The starting design is a 63-residue minibinder that lays its first two helices against the probable transcription termination protein NusA from Thermoplasmata.

Target sequence: MSADIVLTEDTLRYISLFESITKNRVIVKDCMETEDKLVFVVGEGQGNTAVGKKGENVIKLKDKTGKNIQVVEYSDDPSQFVMNVFHIYGPQKVEIEQRGNITHATVTVDPKLKGRAIGKAGKNLRIARDIVNRHHEIQSISVD

Starting binder sequence: QEEPEIASLYRRFLFAADEFDEEKRKAYLKQMKPFIERMRKRSKGKGSEEFDELEALFEELMQ

A model of the two together, with the target as the first chain:
């Protein structure tokens, strides 16, 4: 089963703020707060609208929150959603397989960006796995 | 941090109703109840009818 979507007072405020910045033209499906950034999942097909022309909406959101912003477009297709989560790391391929009771995704990224995709002590990979598992039944992710 | 408008909370209710099955909807909305209560208290009686309507919808969705 996928993980529950956690809603806190802070993430509710962030969601409301992003809806306001995008003039309610974007469905914000999720907001996950981490130490370094806010991760927003937006409606399918709404990624460009959410980011805005030349990133203006993300810039404004960063200015108002003081936090780095990652915008991820939702997809009903698990492989495509993983691709979207890893978008900034130059994803080339996603392979999904069943390993016993768990579903595992292997993401092949631009070799020059693999270290950043994993992050120090695996931090970015854990963030990516957590956001993916809130929306799809994928419990494990590795980066090639 | 600016307080969300009541219209924002309506959008979250509609989102949850549209997005989730009954079990997930209730779990999602249950997380909102303490926040709605705190918002009403912070308003010091302002918007009382709007909060009444919002909370009536909340209870309907929690049925």
């Amino acid at each position: 089963m996928s993980a529950d979507i956690v809603l806190t007072e802070d993430t509710l405020r962030y969601i409301s703020l992003f809806e306001s910045i995008t003039k309610n033209r974007v469905i914000v499906k999720d907001c996950m707060e981490t130490e370094d950034k806010l991760v927003f999942v937006v409606g399918e097909g709404q990624g460009n609208t959410a980011v805005g022309k030349k990133g203006e909406n993300v810039i404004k959101l960063k200015d108002k929150t003081g936090k780095n912003i990652q915008v991820v477009e939702y997809s009903d297709d698990p492989s495509q959603f993983v691709m979207n989560v890893f978008h900034i790391y130059g994803p080339q391929k996603v392979e999904i397989e069943q390993r016993g009771n768990i579903t595992h995704a292997t993401v092949t990224v631009d070799p020059k960006l693999k270290g950043r995709a994993i992050g120090k002590a695996g931090k970015n990979l854990r963030i990516a796995r957590d956001i993916v598992n809130r929306h799809h039944e994928i419990q494990s992710i590795s980066v090639d | 941090q600016e307080e969300p408008e009541i219209a924002s909370l309506y959008r979250r209710f509609l989102f949850a109703a549209d997005e989730f099955d009954e079990e997930k909807r209730k779990a999602y909305l249950k997380q909102m109840k303490p926040f709605i209560e705190r918002m009403r208290k912070r308003s010091k009686g302002k918007g009382s009818e709007e909060f009444d309507e919002l909370e009536a919808l909340f209870e309907e969705l929690m049925q």

All structures and binding outcomes here are computed, with no experimental backing.

Binder helix 1 crosses the target helix bearing Leu12, Ser16 and Glu19. Helix 2 covers the target's hydrophobic Ile5 and Leu7 and forms salt bridges with its Glu9. Each candidate modifies the running best, initially this design.

The first candidate changes Pro4 to Gln, Phe15 to Met and Tyr28 to Phe. The original residues touch target Arg13 and Ser16, Ile27 and Lys29, and Ile5 and Leu7, respectively. For this variant, binding probably deteriorates sharply. No reliable pose emerges, so contacts cannot explain why.

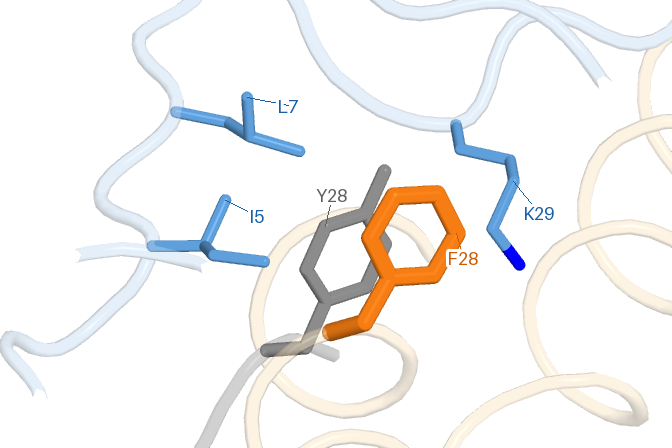
Tyr28 to Phe, with the old side chain gray, the new one orange, and target Ile5, Leu7 and Lys29 blue. Here and below, any dashes link polar atoms that lie close in one sampled model; only those that persist from model to model count as bonds in the text.

Next, Phe15 to Met and Tyr28 to Phe join Phe35 to Ile, which replaces a ring lying on target Glu9 and Leu12. The set is predicted to make the binder much less sticky. Ile35 still reaches both, but Phe28 leaves target Ile5, suggesting poorer hydrophobic coverage.

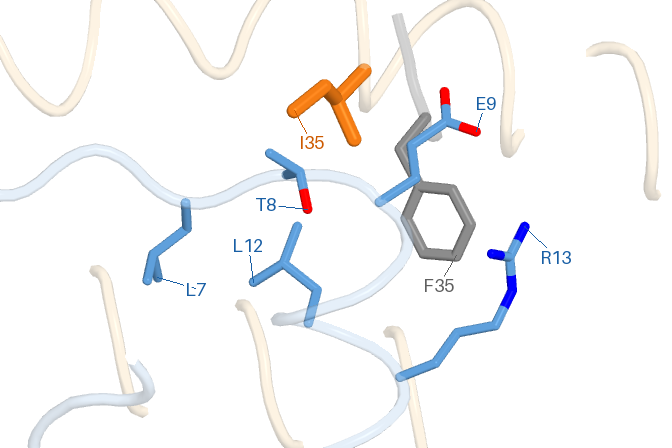
Phe35 to Ile beside target Thr8, Glu9 and Leu12.

Arg11 to Asn and Arg38 to Leu replace salt bridges to target Glu19 and Glu9, respectively. Predicted binding is diminished. Asn11 hydrogen-bonds to target Glu19 and Asn24, while Leu38 only grazes Glu9. Losing both charge pairs may be the cost.

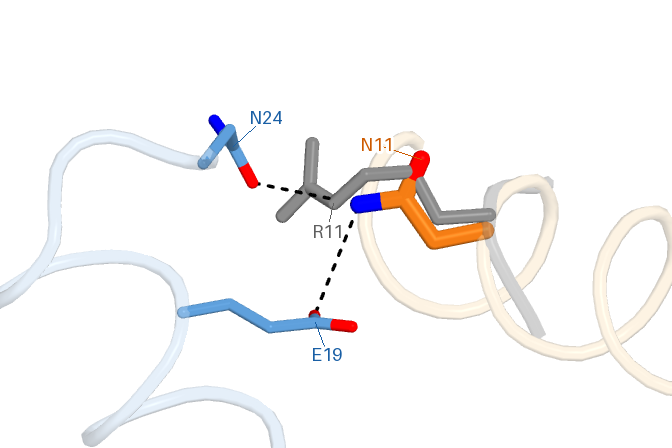
Arg11 to Asn beside target Glu19 and Asn24.

Phe35 to Tyr and Arg38 to Lys alter helix 2 where it meets target Glu9 and Leu12. Binding probably deteriorates greatly. Although both substitutions are conservative, the binder has no dependable placement, and the cause is unresolved.

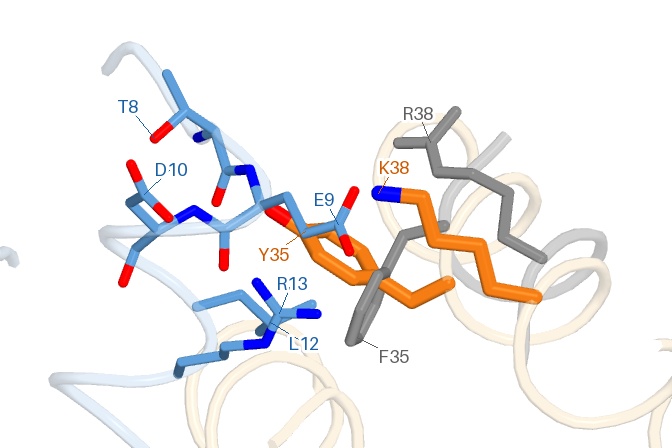
Phe35 to Tyr and Arg38 to Lys, overlaid on the earlier pose near target Glu9 and Leu12.

Ser8 to Asn changes a hydrogen-bond partner of target Ser16, and binder Glu19 to Pro replaces a salt bridge to target Lys29. The pair is expected to leave the binder far less sticky. Its position becomes uncertain; proline, lacking a backbone NH, may disturb the end of helix 1.

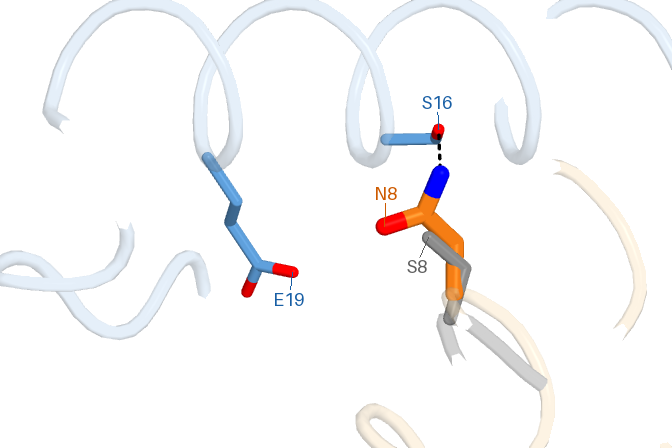
Ser8 to Asn beside target Ser16 and Glu19.

Arg11 to Gln comes with Lys24 to Arg. Arg11 engages target Glu19 and Asn24, while Lys24 hydrogen-bonds to target Ser2. Modelled binding is greatly diminished, with no trustworthy pose. Removing the positive charge opposite target Glu19 may contribute.

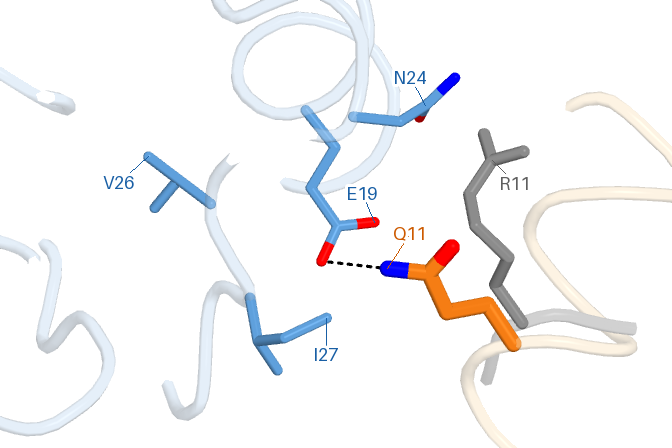
Arg11 to Gln beside target Glu19, Asn24 and Ile27.

Arg12 to Leu is paired with Met39 to Phe. Arg12 touches target Leu12 and Ile15 and bonds to Glu19 and the Val28 backbone; Met39 has no steady contact. Binding probably improves, and this becomes the running best. The binder shifts, its Leu12 resting on target Ile15 and Lys29 and its Phe39 brushing target Leu12. Better nonpolar seating may outweigh the lost polar bonds, though neither substitution can be credited alone.

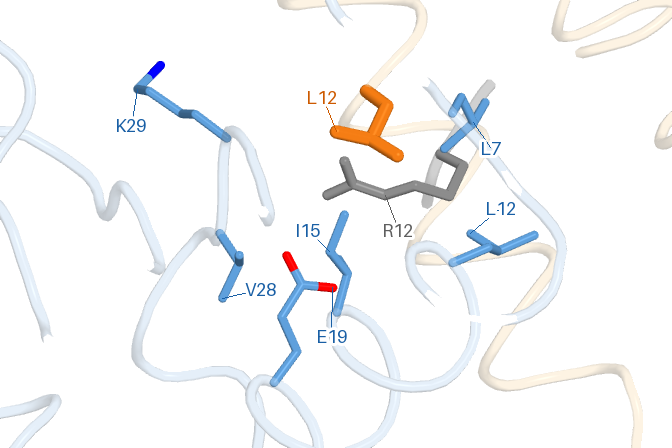
Arg12 to Leu beside target Ile15, Glu19 and Lys29.

On that background come Arg11 to Leu, Tyr28 to Ile and Gln31 to Leu. Arg11 pairs with target Glu19, Tyr28 covers target Ile5 and Leu7, and Gln31 hydrogen-bonds to their backbone. The binder is predicted to become far less sticky. No clear pose results, perhaps because leucine side chains cannot make those polar bonds.

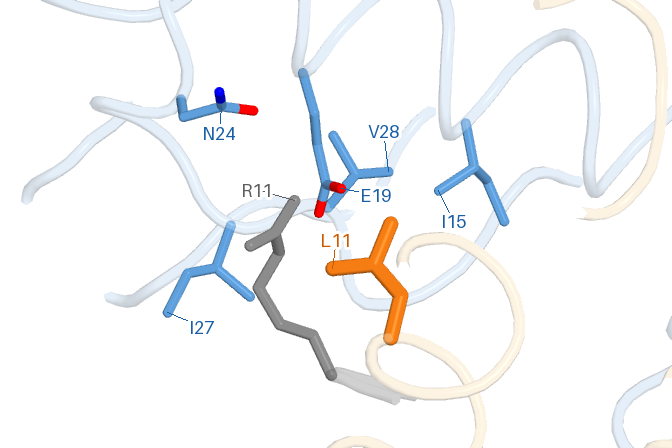
Arg11 to Leu, overlaid on the earlier pose near target Glu19 and Ile27.

Ala7 to Ile enlarges a residue with no steady contact, while Arg38 to Leu replaces the salt bridge to target Glu9. Computed binding is diminished. Ile7 skims target Asn24 and Leu38 leans on Glu9, which may not repay the lost charge pair in this background.

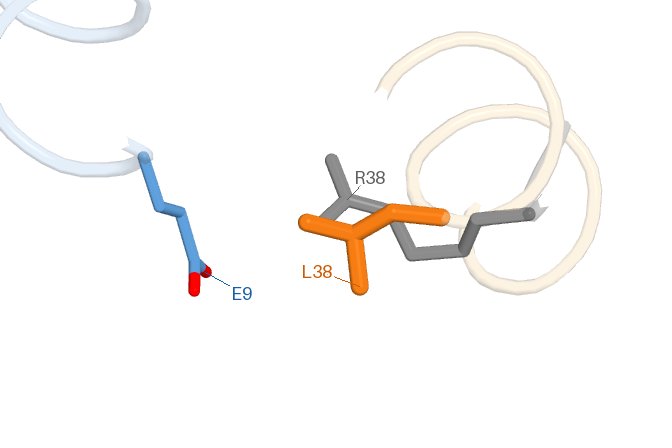
Arg38 to Leu beside target Glu9.

Another candidate combines Pro4 to Gln, Glu5 to Ile and Arg42 to Glu. The backbones of Pro4 and Glu5 hydrogen-bond to target Ser16, Glu5 also touches target Leu12, and Arg42 now lacks a steady partner. Binding probably improves, so all three enter the running best. Gln4 lies against target Ser16 and Ser20 and hydrogen-bonds to Asn24, while Ile5 makes only glancing contact. Glu42 forms a salt bridge with target Arg13, despite sitting near Glu9. The new polar pairings plausibly help, but their shares are unknown.

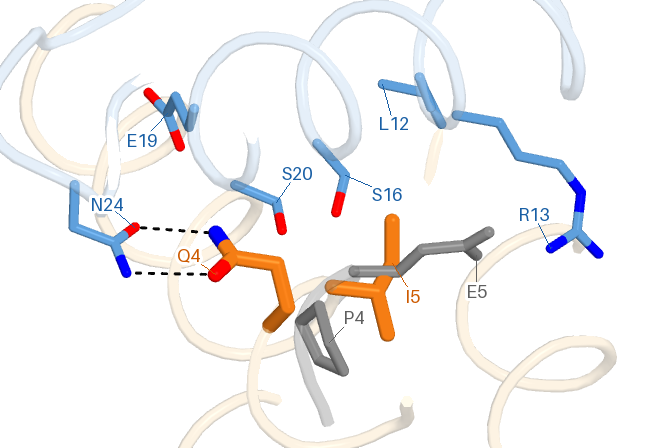
Pro4 to Gln and Glu5 to Ile beside target Leu12, Ser16, Ser20 and Asn24.

Ser8 to Thr, Leu14 to Asn and Phe15 to Met follow. Ser8 touches target Ser16 and hydrogen-bonds to target Glu19, Leu14 has no steady contact, and Phe15 now meets target Lys29, Tyr74 and His135. The set likely renders the binder less sticky. Thr8 adds target Ile15, while Met15 keeps only Lys29. Asn14 stays off the target, but asparagine suits helices poorly and may destabilize helix 1.

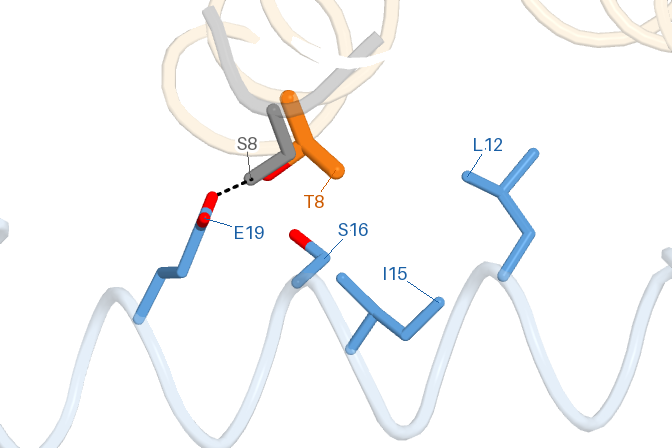
Ser8 to Thr beside target Ile15, Ser16 and Glu19.

Leu9 to Ile, at a contact with target Leu12, now accompanies Phe15 to Met. Predicted binding is roughly preserved, and the running best stands. Ile9 loses its contact and Met15 reaches only target Lys29, but a salt bridge from binder Glu19 to that lysine may compensate.

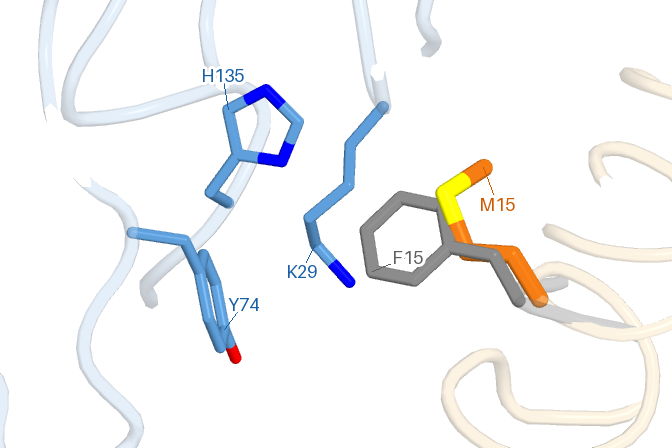
Phe15 to Met beside target Lys29, Tyr74 and His135.

Ser8 to Thr and Phe15 to Met return as a pair, at the sites facing target Ser16 and Lys29. Binding probably persists about unchanged, and neither is kept. Their contacts match those in the candidate containing Leu14 to Asn, pointing to that substitution as the earlier liability.

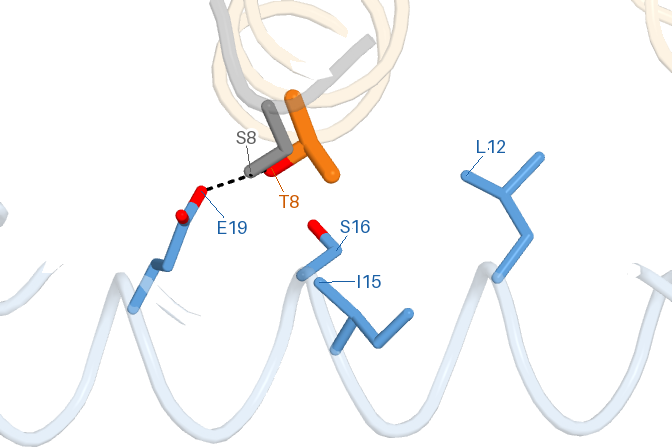
Ser8 to Thr near target Leu12, Ile15 and Ser16.

Arg11 to His, Lys24 to Ser and Phe39 to Arg come next. Arg11 pairs with target Glu19, Lys24 bonds to target Ser2 and the Ala3 and Arg134 backbones, and Phe39 covers target Glu9, Leu12 and Arg13. The binder is expected to be much less sticky. It finds no convincing pose; the shorter residues may miss their partners, and target Arg13 may repel Arg39.

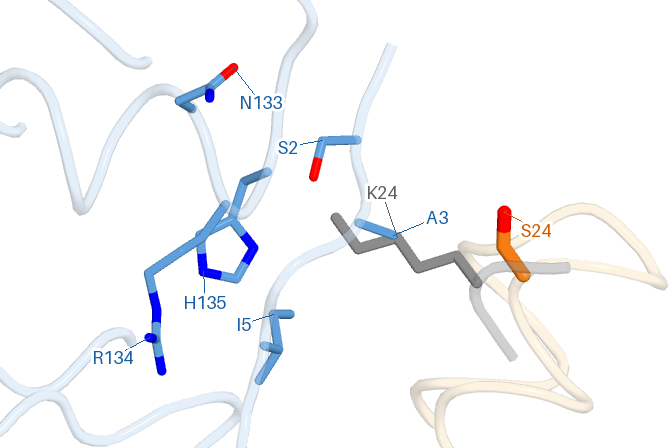
Lys24 to Ser beside target Ser2, Ala3 and Arg134.

Ala7 to Ile, Leu9 to Ile and Phe15 to Met combine an unengaged position with those touching target Leu12 and the Tyr74 patch. Modelled binding is essentially preserved, leaving the running best in place. Ile7 grazes target Asn24 while Ile9 and Met15 shed contacts, possibly offset by binder Ile5 settling against target Leu12.

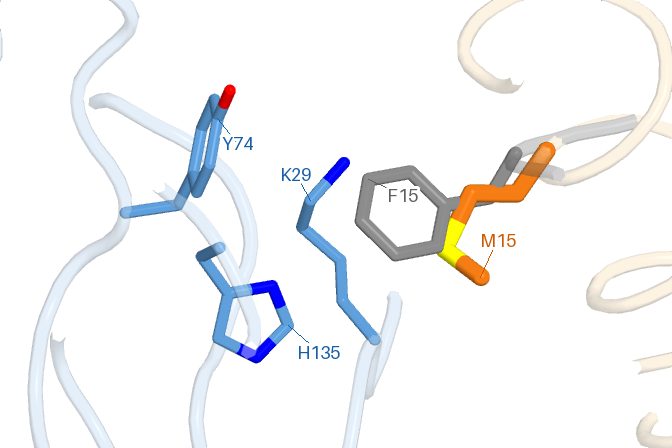
Phe15 to Met near target Lys29, Tyr74 and His135.

Leu9 to Ile and Arg38 to Leu, facing target Leu12 and Glu9, join Leu61 to Tyr, off the interface in helix 3. Binding probably stays much the same, and none is adopted. Of the three, only Leu38 holds a contact, against target Glu9, so that salt bridge seems dispensable in this background.

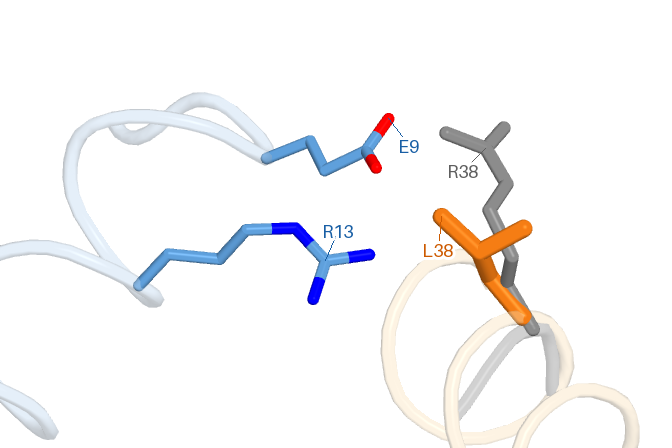
Arg38 to Leu beside target Glu9 and Arg13.

Gln4 to Tyr, Phe15 to Tyr and Gln31 to Leu alter, respectively, the hydrogen bond to target Asn24, the packing around target Tyr74, and the bonds to the target's Ile5 and Leu7 backbone. They are predicted to make the binder far less sticky. No reliable pose remains, and losing the glutamine amides is one possible reason.

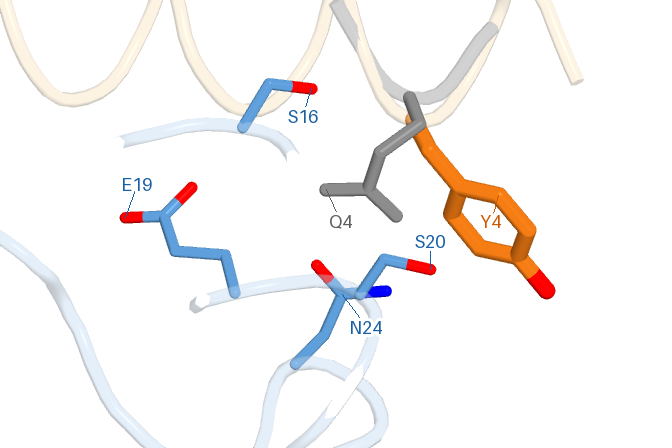
Gln4 to Tyr, overlaid on the earlier pose near target Ser16, Ser20 and Asn24.

Ser8 to Thr, beside target Ser16 and Glu19, is combined with Tyr28 to Phe, over target Ile5 and Leu7. Predicted binding is diminished. Both keep their partners, though helix 1 loses packing on target Ile27 and Tyr74. Since Thr8 is tolerated elsewhere, suspicion falls on the missing tyrosine hydroxyl, whose role the contacts do not reveal.

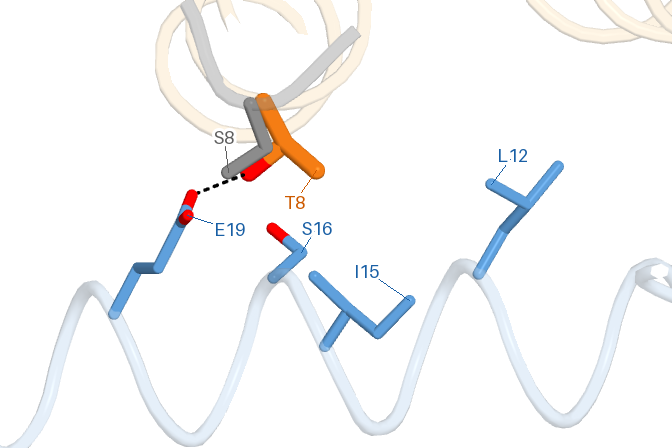
Ser8 to Thr near target Ile15, Ser16 and Glu19.

Ser8 to Asp, Phe35 to Leu and Phe39 to Lys replace a hydrogen-bond partner of target Glu19 and two rings over target Glu9 and Leu12. Binding probably deteriorates severely, with no dependable pose. Asp8 may repel target Glu19, and removing the rings may expose target Leu12.

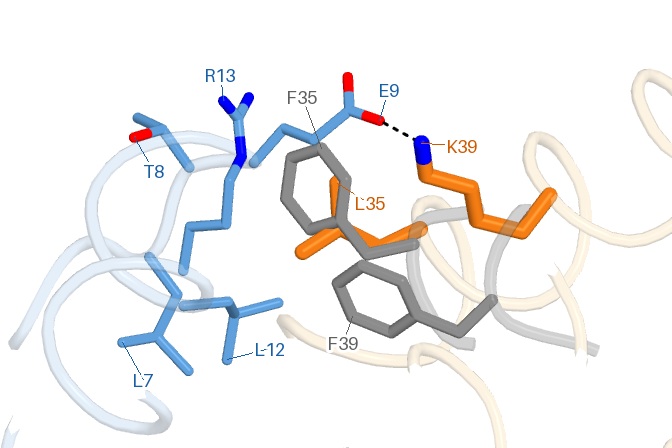
Phe35 to Leu and Phe39 to Lys beside target Leu7, Glu9, Leu12 and Arg13.

The overall best carries Pro4 to Gln, Glu5 to Ile, Arg12 to Leu, Met39 to Phe and Arg42 to Glu. Its interface is confidently modelled, and its predicted binding is far better than the starting design's.

Final binder sequence: QEEQIIASLYRLFLFAADEFDEEKRKAYLKQMKPFIERFRKESKGKGSEEFDELEALFEELMQ

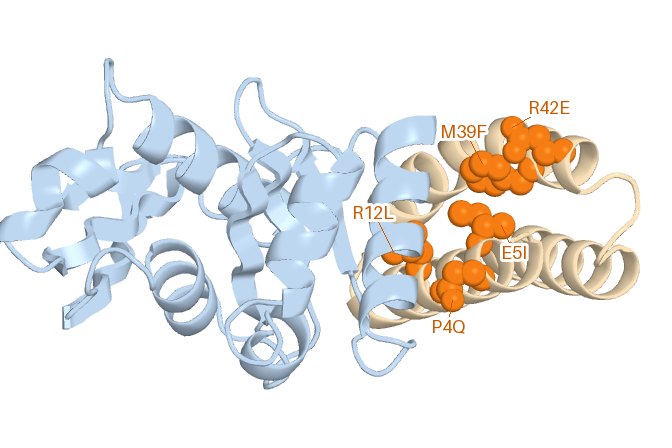
The final complex, with the target pale blue, the binder pale orange, and side chains that differ from the start as orange spheres.

Against this target, the predictions favor a hydrophobic center: binder Tyr28, Phe35 and Phe39 over the target's Ile5, Leu7 and Leu12, with binder Leu12 on target Ile15. Around it they favor polar side chains that reach specific target partners: Gln4 to Asn24, Arg11 to Glu19, Lys24 and Gln31 to the N-terminal segment, and Glu42 to Arg13. Binder position 8 suits a small hydroxyl-bearing residue, position 9 tolerates Ile, position 15 tolerates Met, and the need for Arg38 appears to depend on background.

Because the substitutions come in groups, the cautions are inferences too. The predictions disfavor replacing Arg11 or Gln31, shrinking the helix 2 aromatics, placing an acid beside target Glu19, and putting helix-weakening residues in helix 1, even where they do not touch the target.